Target, the archaeal H/ACA RNA-protein complex protein Gar1 (possibly a single domain of it): MQFLGNVQEVTVDGKLVVRATFTPKPRDRVWDNRKKLIGYIVRIFGPVDSPYVTVEPTGDTSLLSVAGRQVYIDGVDDHGKTKGRGRGDNPLPGMQQRTSSQGL

Starting minibinder, 80 residues: SPKSEKELYDDFVNELKKYLKKEGYSADDVELIKDKEYGYMISVNGKPYHPDLDENNVVKLYSDNYIYILEDDIFRVEKP

Co-folded model of the target and the binder:
Amino acid sequence: MQFLGNVQEVTVDGKLVVRATFTPKPRDRVWDNRKKLIGYIVRIFGPVDSPYVTVEPTGDTSLLSVAGRQVYIDGVDDHGKTKGRGRGDNPLPGMQQRTSSQGL
Amino acid sequence: SPKSEKELYDDFVNELKKYLKKEGYSADDVELIKDKEYGYMISVNGKPYHPDLDENNVVKLYSDNYIYILEDDIFRVEKP
Repeated sequence: MQFLGNVQEVTVDGKLVVRATFTPKPRDRVWDNRKKLIGYIVRIFGPVDSPYVTVEPTGDTSLLSVAGRQVYIDGVDDHGKTKGRGRGDNPLPGMQQRTSSQGL
Repeated sequence: SPKSEKELYDDFVNELKKYLKKEGYSADDVELIKDKEYGYMISVNGKPYHPDLDENNVVKLYSDNYIYILEDDIFRVEKP
């Protein structure tokens, strides 16, 4: 499993917002640290290298306790094996910040 | 007549360029890109972004520092 990020909040329409450490694929399955299915990726927005993602939770995901929870994407990223795949995580080029060093 | 998704993003890019110039930043490298997997994306000085378009045709671009918004032909900038 690959660490996606922490659940920052629950929207008014019951979706989870995660500030992700990488851009996942649409409809990727999202799991907690105990390998319980939390939901599915439904929106991706913001910087490609650290986007916001919206997760549609499963019916048995507790929305009252989910904020702050660490969440993961399915992957081949086993313990100690697949480190350092950071280069080229996103298909897009352009790592240049805006002229003031920050992009937007 | 209703604007297409491309027209909304083109309008947003134009407003973002005007804003950056007014604030004293470069706007020479602001581009709308269509990605095969993720759809429309906006590159700003070499840094790519996923824009957000809602059901009310509001375009938002989230950055680390600001949220750039085009709503009803009004461009504004908010803190995240």

The site on Gar1 comprised strand residues Arg19, Arg43, Ile44, Phe45 and Tyr52, the loops at Thr23–Pro26 and Gly46–Asp49, and a C-terminal stretch including Leu92, Met95 and Gln102–Leu104. In the starting complex, binder Pro48 and His50 formed backbone hydrogen bonds with target Val48 and Gly46, while several nonpolar and aromatic binder side chains gathered around target Leu104.

Every structure and binding effect described here was predicted from computer models of the interface, and none was measured. Each round tested one substitution in the working design, the best found up to that point.

## Round 1: Pro51

Glutamine in place of binder Pro51 ranked far worse. This loop proline had only grazed target Phe45, and the variant could not be positioned with confidence. So little contact hardly explains the loss, but proline restricts the backbone and may have held its interface neighbours, binder His50 and Asp52, in position.

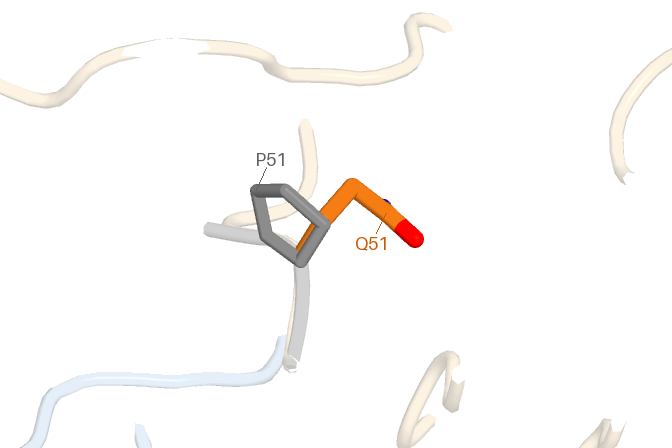
Glutamine (orange, the new side chain) in place of binder Pro51 (gray, the old), with no target residues (blue in other close-ups) near enough to draw. The close-ups each come from a single predicted structure, whose polar contacts are dashed; the discussion ignores those that don't recur across predictions.

## Round 2: Glu37

With glutamine in place of binder Glu37, predicted affinity was essentially unchanged, and the glutamate was kept. Both side chains merely brushed target Lys25 from a binder loop, suggesting that the negative charge contributed little despite the nearby lysine.

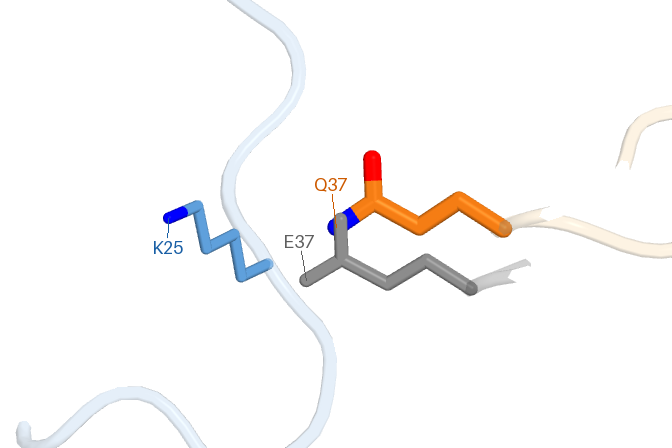
Glutamine in place of binder Glu37, with target Lys25.

## Round 3: Tyr62

Glutamate in place of binder Tyr62 was predicted to destabilize the complex severely. From strand 5, the tyrosine had rested against target Phe45 and Tyr52, whereas the variant had no reliable pose. A short, charged side chain was probably a poor replacement for a broad ring on this aromatic surface.

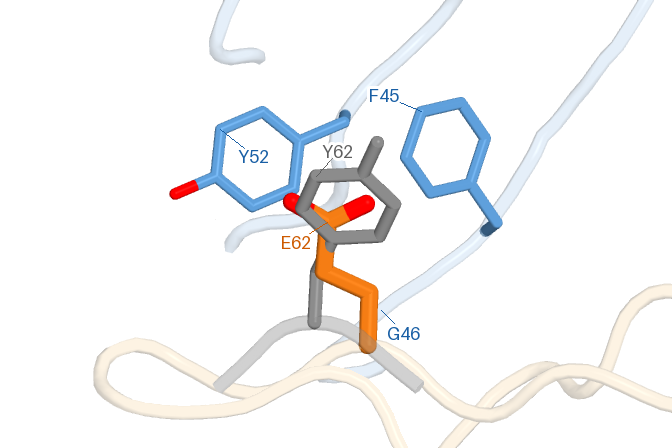
Glutamate in place of binder Tyr62, with target Phe45, Gly46 and Tyr52.

## Round 4: Asp52

The variant with glutamate in place of binder Asp52 was predicted to bind worse. Either acid on strand 4 formed a salt bridge with target Arg43 and lay against target Phe45, so the contacts did not account for the difference. The extra methylene may have made the same pairing more strained or more costly to hold still.

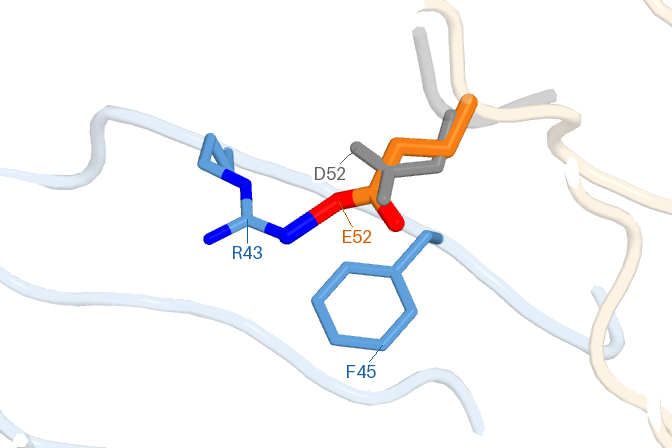
Glutamate in place of binder Asp52, with target Arg43 and Phe45.

## Round 5: Lys21

Glutamate in place of binder Lys21 was expected to hurt binding. Neither residue made lasting contact with the target from helix 1, yet the binder shifted, and its His50 gained packing against target Thr23. Any effect of the charge reversal was presumably indirect.

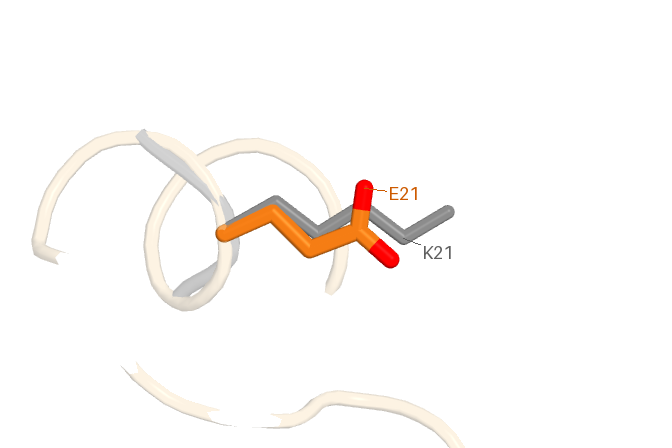
Glutamate in place of binder Lys21, with the earlier binder superposed on the new pose and no target residue near enough to draw.

## Round 6: Asp52

Predicted affinity decreased sharply with glycine in place of binder Asp52. No dependable pose emerged once the side chain that paired with target Arg43 and touched target Phe45 was gone. Glycine may also have loosened the strand. Together with round 4, this suggested that both the charge and the length of aspartate suited the position.

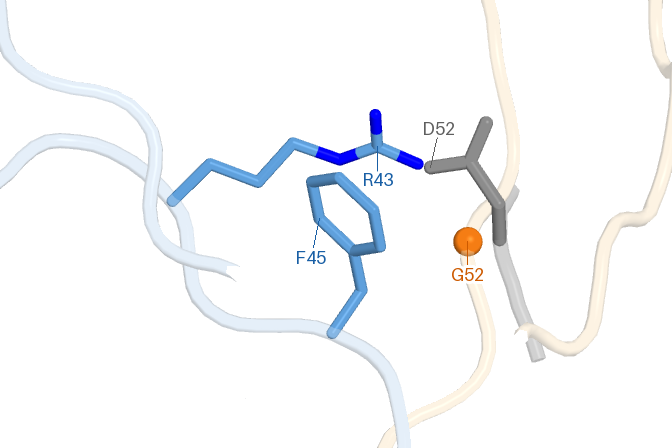
Glycine in place of binder Asp52, with target Arg43 and Phe45.

## Round 7: Tyr38

Glutamate in place of binder Tyr38 ranked worse. The loop tyrosine had packed against target Thr23, Pro26 and Ile44 and hydrogen-bonded to the backbone of target Pro24, while the variant's placement was uncertain. Glutamate offers less nonpolar surface and cannot ordinarily donate a hydrogen bond, so it probably filled neither role.

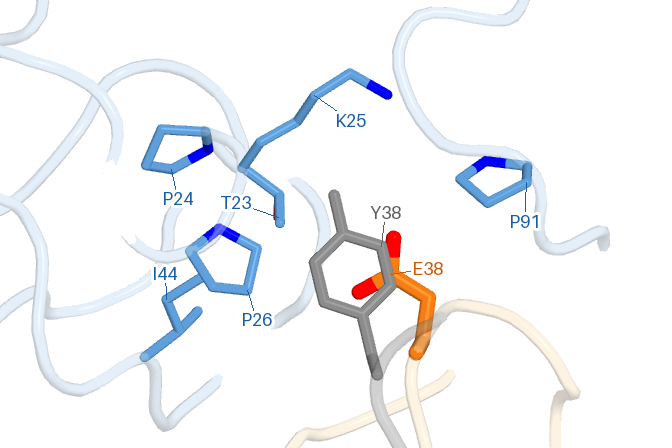
Glutamate in place of binder Tyr38, superposed on the earlier pose, with target Thr23, Pro24, Lys25, Pro26, Ile44 and Pro91.

## Round 8: Asn65

Tyrosine in place of binder Asn65 was predicted to destabilize the complex. The asparagine had made only glancing contact with target Leu104, and the variant yielded no trustworthy pose. The ring may have crowded the interface or disturbed the loop carrying binder Asp64, which formed a salt bridge with target Arg19.

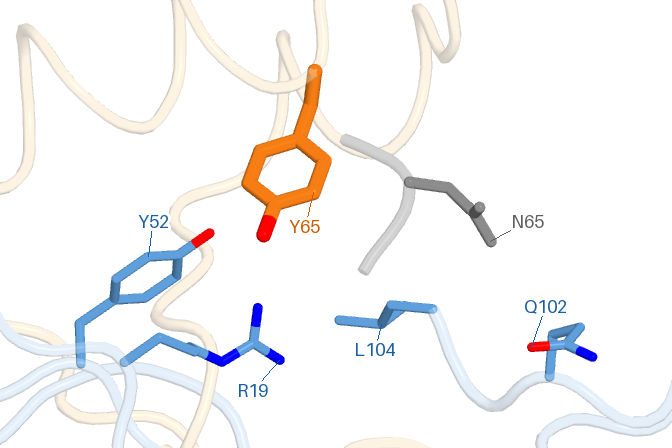
Tyrosine in place of binder Asn65, superposed on the earlier pose, with target Arg19, Tyr52, Gln102 and Leu104.

## Round 9: Asn45

With threonine in place of binder Asn45, predicted affinity decreased. The loop asparagine had no persistent target partner, whereas threonine met target Gly94 in a shifted pose. Binder His50 gained packing on target Thr23, but binder Tyr49 lost both its packing and its hydrogen bond with target Leu104. Those losses plausibly outweighed the gains.

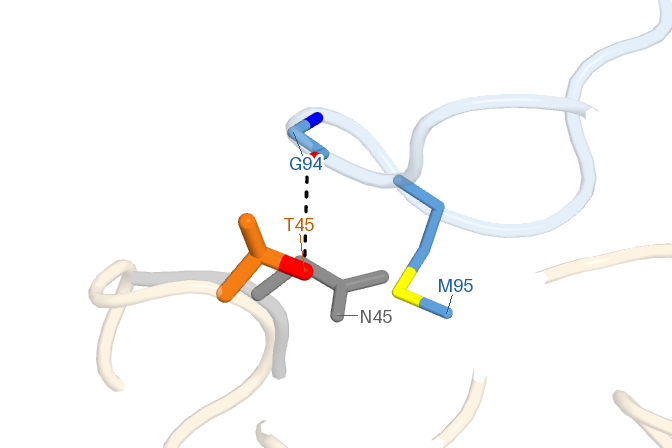
Threonine in place of binder Asn45, with the earlier binder superposed on the new pose, beside target Gly94 and Met95.

## Round 10: His50

Leucine in place of binder His50 was predicted to bind better, and this variant became the working design. Like histidine, it packed against target Ile44, Phe45 and Val48 and kept the backbone hydrogen bond to target Gly46. It gave up the hydrogen bond to target Thr23. A nonpolar side chain probably suited this hydrophobic patch well enough to repay that loss, since burying leucine strips no water from polar side-chain atoms.

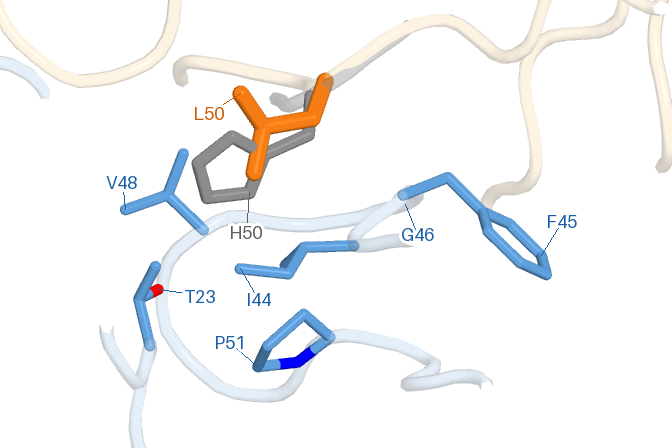
Leucine in place of binder His50, with target Thr23, Ile44, Phe45, Gly46, Val48 and Pro51.

## Round 11: Lys47

Phenylalanine in place of binder Lys47 ranked worse than the Leu50 working design. There, the strand 3 lysine only skimmed target Pro47 and Asp49, whereas phenylalanine packed on target Pro91 as the pose changed. Binder Leu20 and Tyr68 also reached target Pro93, and binder Tyr66 reached target Gly94. These added contacts did not explain the decline, although the new pose may have fitted less well overall.

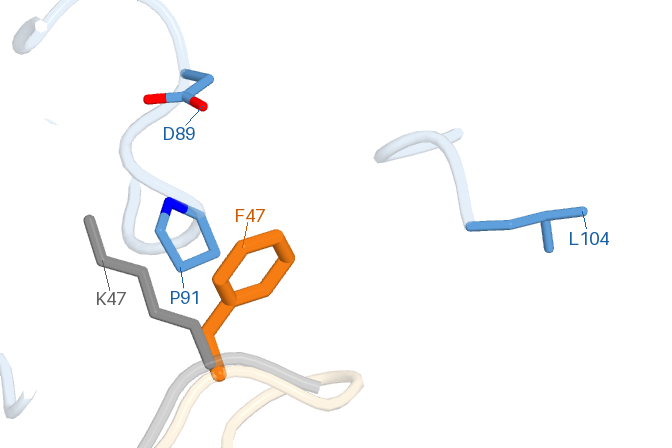
Phenylalanine in place of binder Lys47, with the earlier binder superposed on the new pose, beside target Asp89, Pro91 and Leu104.

## Round 12: Pro80

Asparagine in place of binder Pro80 increased predicted affinity greatly and joined Leu50 in the working design. The C-terminal proline had no steady partner, but asparagine hydrogen-bonded to target Tyr52. Relative to the preceding working design, binder Leu20 also gained packing on target Leu104, and binder Val44 on target Gly103. A polar, more flexible terminus seemed to suit the tyrosine, though the distant changes may have shared in the benefit.

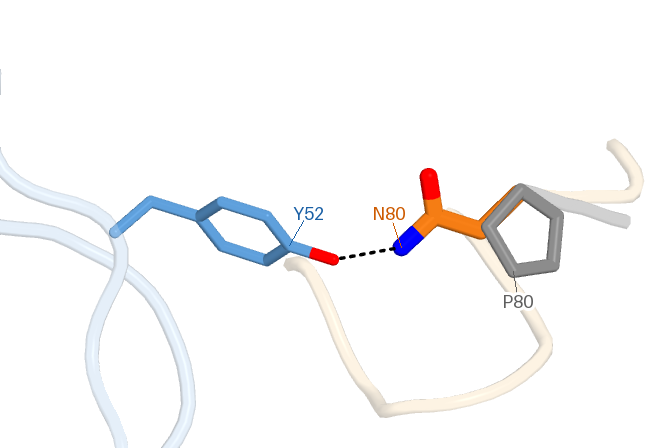
Asparagine in place of binder Pro80, with target Tyr52.

## Round 13: Lys47

Leucine in place of binder Lys47 was expected to hurt binding badly. The lysine's faint contacts with target Pro47 and Asp49 vanished, and leucine found no stable partner. As the binder moved, its Tyr25 and Met41 met target Pro93 and Val48, respectively, but its Leu16 and Leu20 left target Leu104 and its Val44 left target Gly103. Both hydrophobic replacements had now altered the pose, suggesting that lysine helped to maintain it.

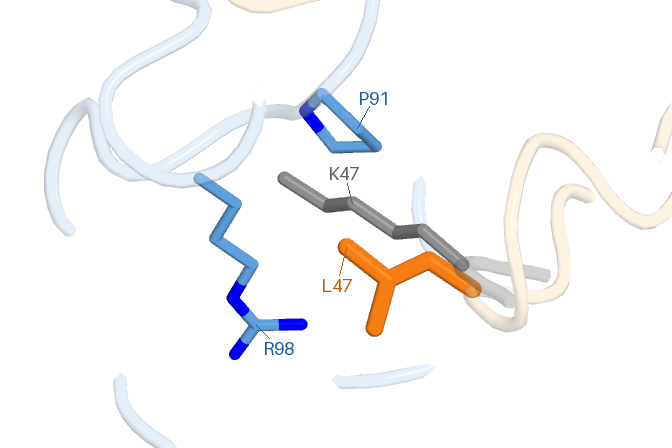
Leucine in place of binder Lys47, with the earlier binder superposed on the new pose, beside target Pro91 and Arg98.

## Round 14: Leu16

The variant with arginine in place of binder Leu16 ranked far worse. The helix 1 leucine had packed against target Leu104, and the variant could not be placed reliably. A long, charged side chain probably disrupted the hydrophobic cluster around that residue, and perhaps the binder's own core.

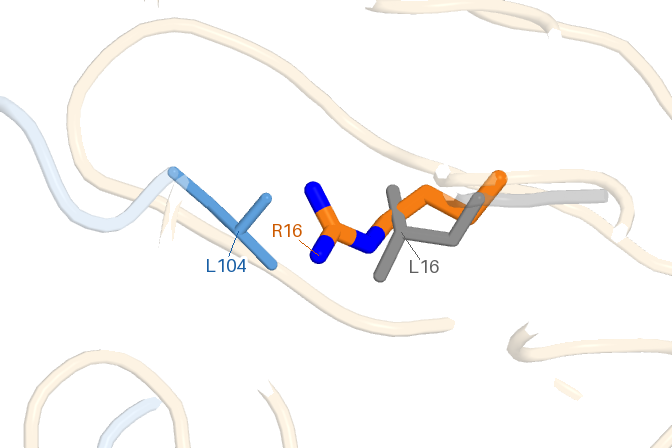
Arginine in place of binder Leu16, superposed on the earlier pose, with target Leu104.

## Round 15: Tyr62

Lysine in place of binder Tyr62 was predicted to bind much worse. It still lay against target Phe45 and Tyr52, so reaching the same partners was not sufficient. With charges of both signs having fared poorly here, the likely preference was for a flat, uncharged ring.

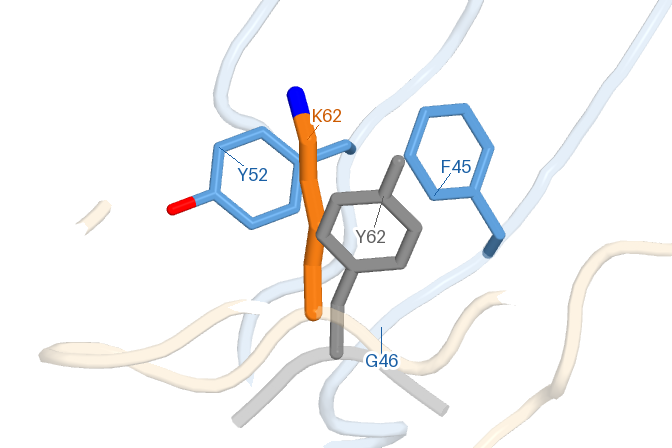
Lysine in place of binder Tyr62, with target Phe45, Gly46 and Tyr52.

## Round 16: Ser63

Threonine in place of binder Ser63 ranked about level with the working design, which was retained. The loop serine had touched target Leu104, while threonine made no consistent contact. The pose shifted, separating binder Leu16 from target Leu104 and binder Val44 from target Gly103, and breaking the hydrogen bond from binder Tyr49 to the target Leu104 backbone. The contacts did not reveal why these losses cost so little.

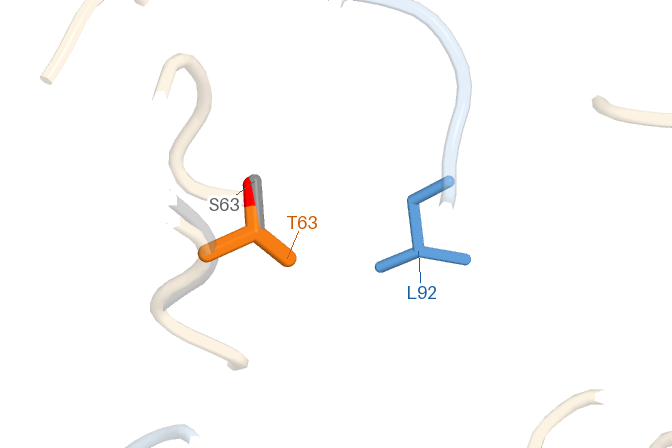
Threonine in place of binder Ser63, with the earlier binder superposed on the new pose, beside target Leu92.

## The final design and the target's preferences

The best design carried leucine in place of His50 and asparagine in place of Pro80. It ranked far better than the start, and its interface was modelled with confidence.

Final sequence: SPKSEKELYDDFVNELKKYLKKEGYSADDVELIKDKEYGYMISVNGKPYLPDLDENNVVKLYSDNYIYILEDDIFRVEKN

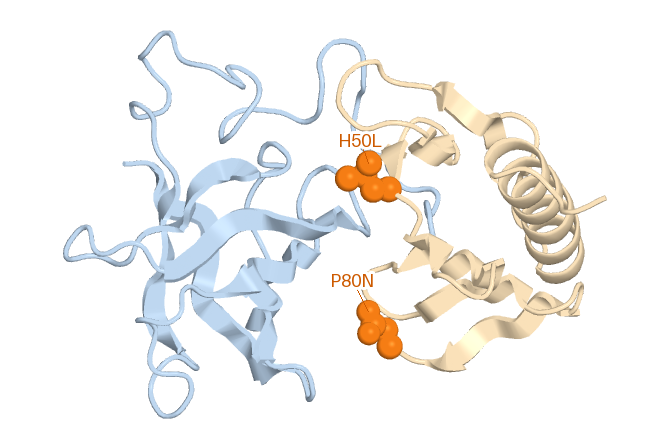
The final complex, with the target pale blue, the binder pale orange and the substituted side chains as orange spheres.

The predictions favored nonpolar and aromatic side chains over Gar1's hydrophobic surface: binder Leu50 against target Ile44, Phe45 and Val48, binder Tyr62 against target Phe45 and Tyr52, and binder Tyr38 at the target Thr23–Pro24 loop. Binder Leu16 belonged to a cluster around target Leu104 that included Leu20, Val44, Tyr49, Leu61 and Tyr68, none of which was varied.

The favored polar partners were short: binder Asp52 for target Arg43, and binder Asn80 for target Tyr52. The salt bridge from binder Asp64 to target Arg19 and the backbone pairing with target Gly46 and Val48 persisted but were not tested directly.

The predictions argued against charged residues at binder positions 16, 38 and 62, lengthening or removing the side chain of Asp52, and hydrophobic replacements for Lys47. They also favored keeping binder Pro51, Lys21, Asn45 and Asn65, which had little or no direct contact with Gar1 yet outranked the replacements tried.